# Side-chain replacements in a minibinder for a sulfurtransferase

The target was a rhodanese-related sulfurtransferase from Acidobacteriota.

Target sequence: MALEVEQIRSLEMSELNLITKLADWYSQQCNGEWEHRSGIDIGTLDNPGWILKVNLRETPLEAVKFEPISATKGESDWIDCQKRDGQFVGAGDPSKLALILEHFLRFAGKL

Starting binder: SERKRRARELQKREAEEIMERYPGDKEAAFEALDDLRDYFVEQYRLSSAYRDIVRYKKIYLELNQ

Modelled complex:
């Protein structure tokens, strides 16, 4: 239906905004000390996948509760986002980078 | 690869030991399994650790019902 297509288009357009919003959040945390401790790390996993780690210590998000997300529909369709040890840690299969970013940014109050 | 296979075998052995260590203490078992996942993801970049730890948690729940 047209509403479903418009929702899909909105998500696609918002993917272009995800990078800018992540960069803006990062910039807001930078104070000469926080970013010294690897504030944001994005990398790949061997089997394969993405991993995002965001340092939350000494940010407003340190005390904010995050409800864990874990969904495994198969070897190539999975996502896991948690807040552990002062970090947001999001991981997923190769198609999940944007969704991982979305979950972090919603947690950060930027979506 | 052979390194990945050995990592999964080590992870399996450690997970089994964790489940034996905390019979009836779900919170402690799950915390240790999450730590195990994080270790193998960091040391081996092993994405299968996410799927495997979910499976081990399910096994733990079935064994401790």
């Amino acid at each position: 239906m047209a509403l479903e297509v418009e929702q899909i288009r909105s998500l696609e357009m918002s993917e272009l905004n995800l990078i800018t919003k992540l960069a803006d959040w990062y910039s807001q945390q930078c104070n000469g000390e926080w970013e010294h401790r690897s504030g944001i790390d994005i990398g790949t996993l061997d089997n394969p996948g993405w991993i995002l780690k965001v340092n939350l210590r000494e940010t407003p998000l340190e005390a904010v509760k995050f409800e864990p997300i874990s969904a495994t529909k198969g070897e190539s369709d999975w996502i896991d986002c948690q807040k552990r040890d002062g970090q947001f840690v999001g991981a997923g299969d190769p198609s999940k980078l944007a969704l991982i970013l979305e979950h972090f940014l919603r947690f950060a109050g930027k979506l | 690869s052979e390194r990945k296979r050995r990592a999964r075998e080590l992870q399996k052995r450690e997970a089994e030991e964790i489940m034996e260590r905390y019979p009836g203490d779900k919170e402690a078992a799950f915390e240790a399994l999450d730590d195990l996942r994080d270790y193998f993801v960091e040391q081996y970049r092993l994405s299968s650790a996410y799927r495997d730890i979910v499976r081990y948690k399910k096994i733990y729940l079935e064994l401790n019902q």

All structures and effects were computed rather than measured, by comparing predicted interfaces.

## 1. Y50W

As predicted, Y50W was a gain for binding. The starting binder had no reliable pose, whereas W50, on helix 3, settled against the target's strand residues L45, I51, W78, V89 and A91. The larger indole probably covered this hydrophobic patch better. The variant became the running best.

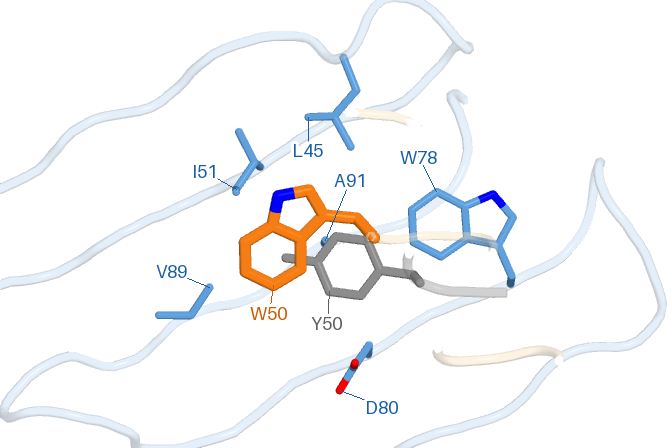
Y50W near target L45, I51, W78, V89 and A91, with the old side chain gray, the new one orange and target residues blue. Here and below, any dashes link polar atoms that lie close in one sampled model; the text follows the consensus of the predictions, so the two can differ.

## 2. V54I

The predicted affinity of the V54I variant came out behind the running best. V54, on helix 3, had rested against target A71, T72 and D80. With isoleucine the pose became uncertain, perhaps because the extra carbon fitted poorly. Valine stayed.

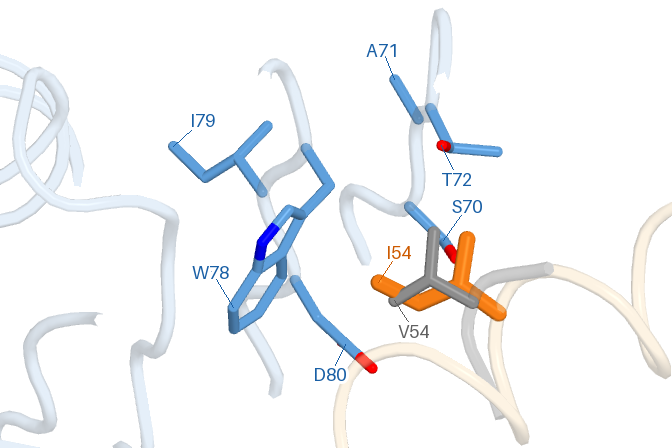
V54I beside target A71, T72 and D80.

## 3. R51V

With R51V, modelled affinity roughly matched the running best. On helix 3, arginine had touched target N47, E75 and W78 and hydrogen-bonded to N47's backbone. Valine kept only E75 and W78. Elsewhere, binder R8 gained a salt bridge and K4 lost one. The arginine appeared dispensable, but the replacement was not kept.

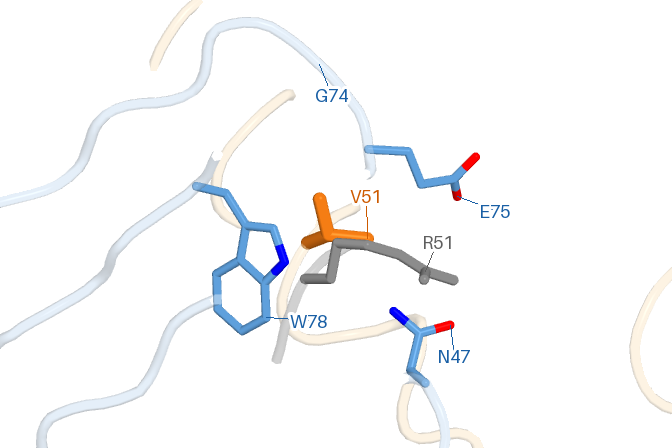
R51V near target N47, E75 and W78.

## 4. W50F and R51H

With W50F and R51H, predicted association deteriorated sharply. No reliable pose remained to show either residue's contacts. Phenylalanine may have covered too little of the hydrophobic patch, but histidine's share could not be separated. Both were discarded.

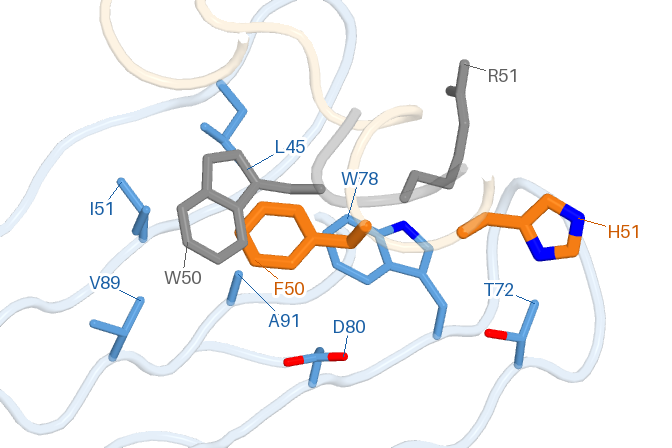
W50F and R51H near target L45, I51, W78, V89 and A91.

## 5. R37L

Computed affinity after R37L stood below that of the running best. R37, on helix 2, had formed a salt bridge with target D80 and a hydrogen bond with Q82, despite the target's positive R84 nearby. Leucine could supply neither, which may explain why the pose became uncertain. Arginine stayed.

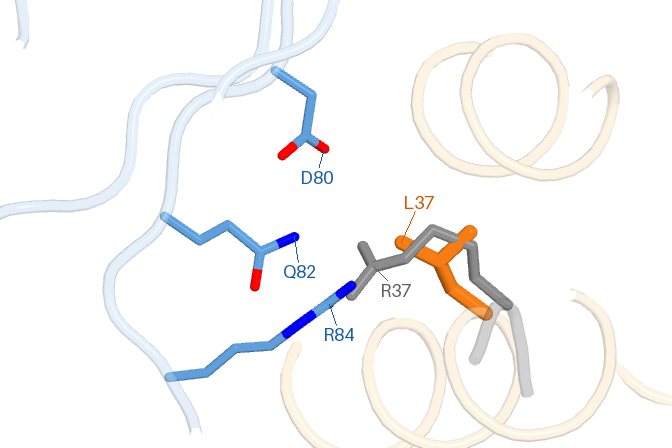
R37L facing target D80, Q82 and R84.

## 6. R37V and D38Q

For the variant with R37V and D38Q, binding was expected to be much weaker. These helix 2 residues had paired with target D80 and R84, respectively. Removing both charges left no dependable pose, suggesting that charge pairing mattered here, though neither replacement was isolated. Both were dropped.

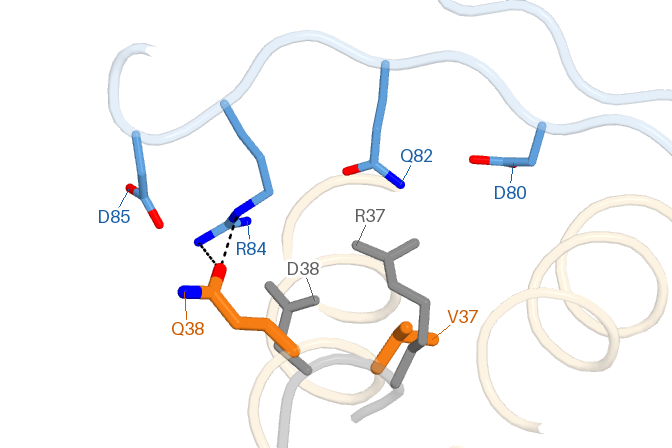
R37V and D38Q near target D80, Q82, R84 and D85.

## 7. R51Y

R51Y was a large predicted gain for binding. Tyrosine gave up arginine's contacts with target N47, lay against G74, E75 and W78, and hydrogen-bonded to E75's backbone. Binder S47 also reached target L45, while K57 lost its salt bridge with target D80. A flat ring with a hydroxyl probably suited this strand-and-loop surface better than arginine or valine. This became the running best.

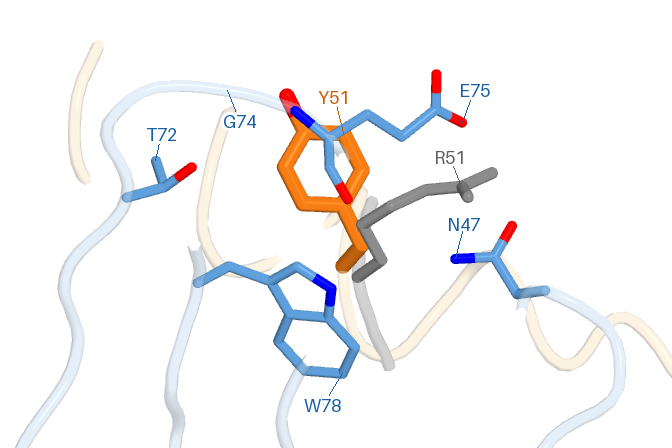
R51Y beside target N47, G74, E75 and W78.

## 8. V54I with Y51 present

The modelled affinity of this V54I variant came out far behind the running best. Isoleucine kept target T72 and D80 but exchanged A71 for W78. Binder Y51 and K58 lost their hydrogen bonds to the target's backbone, suggesting that the added bulk displaced the helix. Valine stayed again.

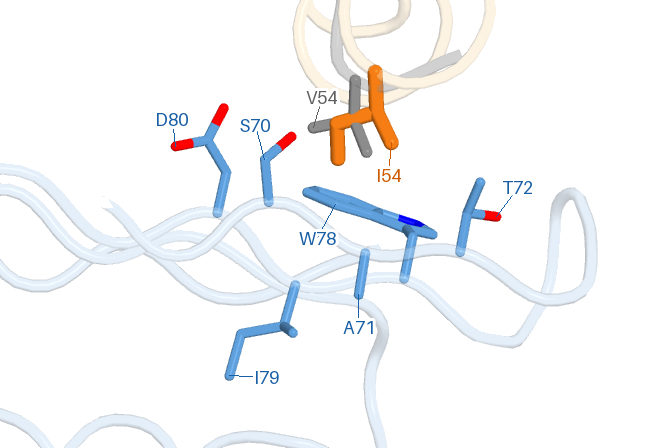
V54I among target A71, T72, W78 and D80.

## 9. R37G

With R37G, predicted affinity fell far below the running best. Glycine removed the side chain that paired with target D80, and no trustworthy pose emerged. Its flexibility may also have loosened helix 2. The variant was discarded.

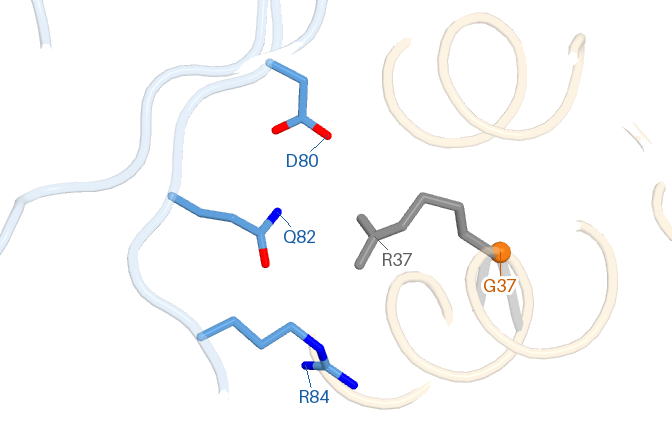
R37G, laid onto the earlier design's pose, near target D80, Q82 and R84.

## 10. R8V and K58H

With R8V and K58H, modelled association seemed to deteriorate. On helix 1, valine lost arginine's salt bridge with target E75. On helix 3, histidine still touched target T72 but lacked lysine's hydrogen bond to its backbone. Either loss could have been responsible, and neither replacement was kept.

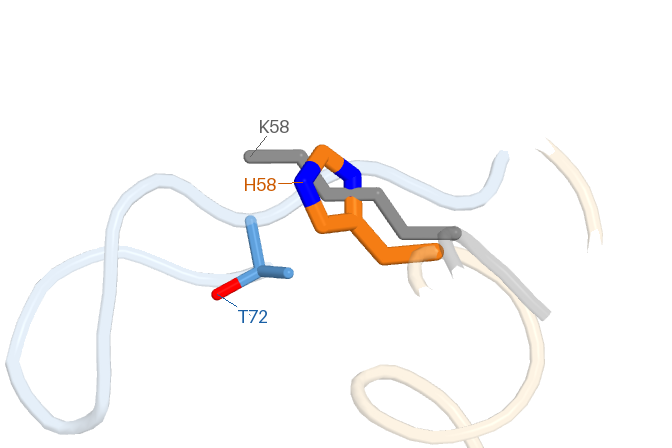
K58H beside target T72.

## 11. S47T and Y51R

Predicted affinity after S47T and Y51R stood far below that of the running best. Threonine, on helix 3, kept serine's contacts with target L45 and D46 and added a hydrogen bond to N47. Arginine returned to target N47, losing G74 and the bond to E75's backbone. Variant 7 pointed to the lost tyrosine as the likelier cause. Both were dropped.

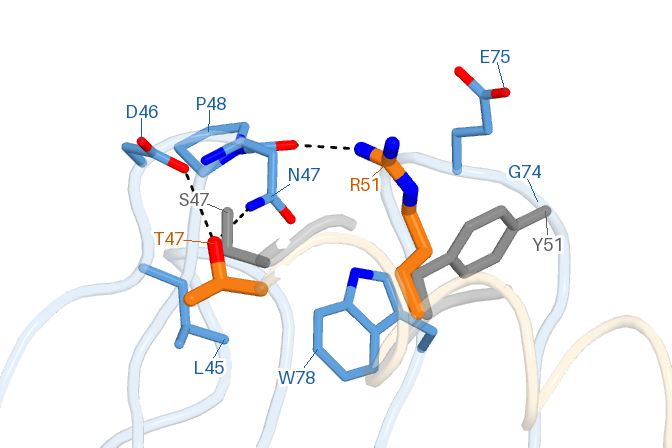
Y51R and S47T near target L45, D46, N47, G74, E75 and W78.

## 12. D38W

For the D38W variant, binding was expected to be much weaker than the running best's. Aspartate had formed a salt bridge with target R84, which tryptophan only grazed. Binder E31 lost its bridge to R84 too. A bulky, neutral ring apparently disrupted this charged cluster, so aspartate stayed.

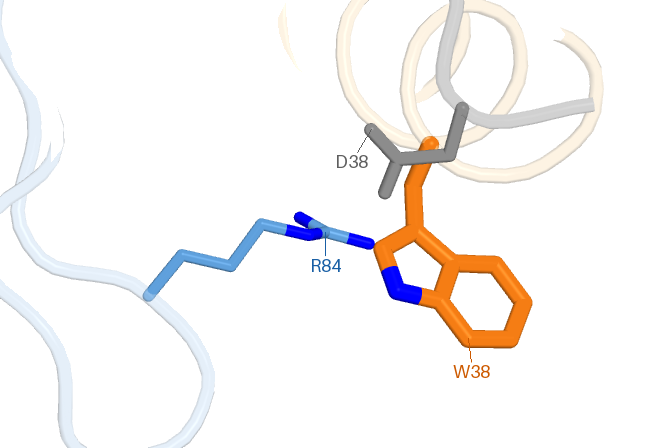
D38W beside target R84.

## 13. D38E

D38E was a predicted non-event for binding. Glutamate preserved the salt bridge with target R84 and, like aspartate, sat near the target's negative D85. Charge seemed to matter more here than exact length. The running best was unchanged.

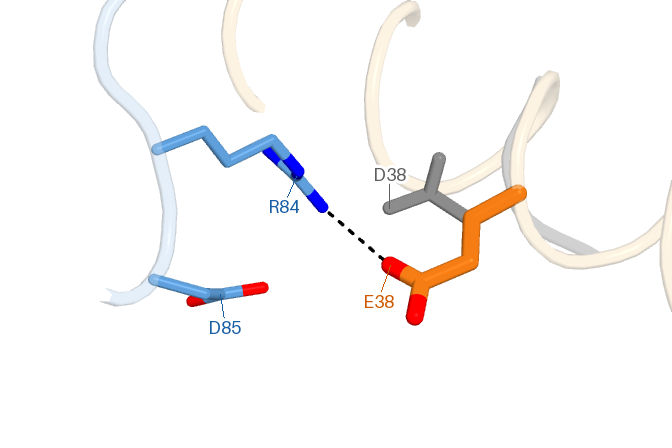
D38E near target R84 and D85.

## 14. K4L

The computed affinity of the K4L variant came out about even with the running best. On helix 1, lysine had paired with D46 in a target loop, while leucine made no lasting contact. That salt bridge apparently contributed little, but the replacement was not adopted.

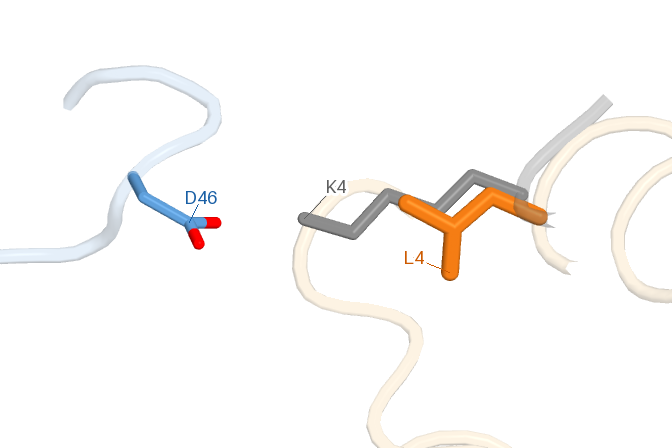
K4L near target D46.

## 15. Y51R and K58E

With Y51R and K58E, predicted affinity decreased greatly. Arginine again lost target G74 and bonded to N47's backbone instead of E75's. Glutamate touched target T72 without lysine's hydrogen bond, which an acid could not normally donate. Losing tyrosine probably hurt, but glutamate's share remained unknown. Neither was kept.

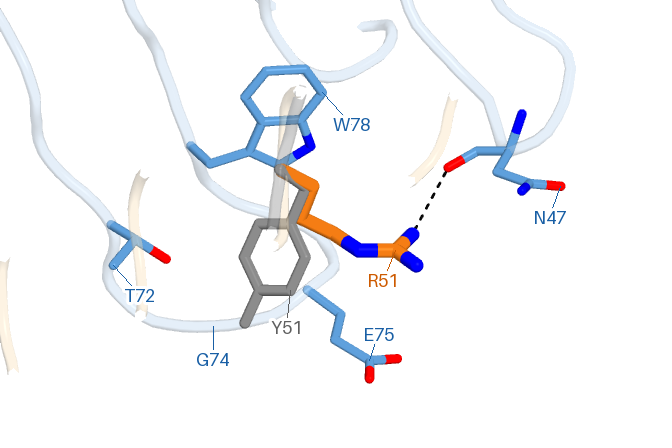
Y51R near target N47, G74, E75 and W78.

## 16. S1N and S47E

With S1N and S47E, predicted association seemed to improve. Binder position 1 made no lasting contact before or after. Like serine, E47 touched target L45, but it also lay against D46 and hydrogen-bonded to its backbone, despite their like charges. That added packing may have helped, although neither replacement was isolated. The pair became the running best.

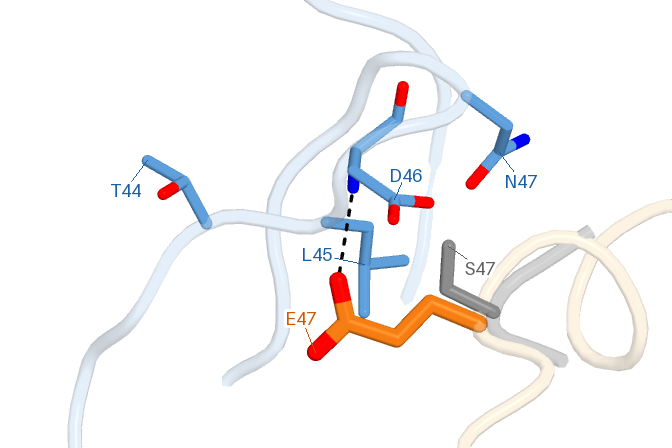
S47E beside target T44, L45, D46 and N47.

## The resulting binder

Variant 16 was the best overall, carrying S1N, S47E, Y50W and R51Y. It had a confidently modelled interface and was predicted to bind far better than the start.

Final binder: NERKRRARELQKREAEEIMERYPGDKEAAFEALDDLRDYFVEQYRLESAWYDIVRYKKIYLELNQ

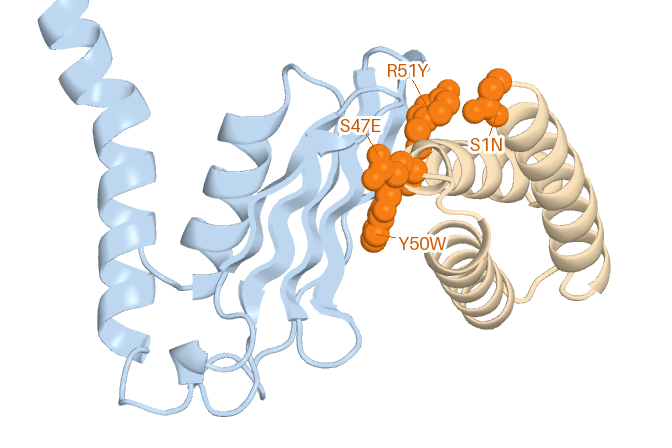
The final complex, with the target pale blue, the binder pale orange and side chains that differ from the start as orange spheres.

## What this target wants

The predictions favored two aromatics on binder helix 3: W50 over the target's hydrophobic patch of L45, I51, W78, V89 and A91, and Y51 against target G74, E75 and W78, with a backbone hydrogen bond. Binder position 54 did better with compact valine than with isoleucine. K58's bond to the backbone of target T72 and E47's packing on target L45 and D46 looked useful, though neither residue was tested alone.

On helix 2, the predictions favored complementary charges: R37 opposite target D80, and aspartate or glutamate at 38, joining binder E31 and D35 around target R84. Binder K4's salt bridge appeared optional. The changes to avoid were extra bulk at 54, a return to arginine at 51, and neutral replacements for the charges at 37 and 38.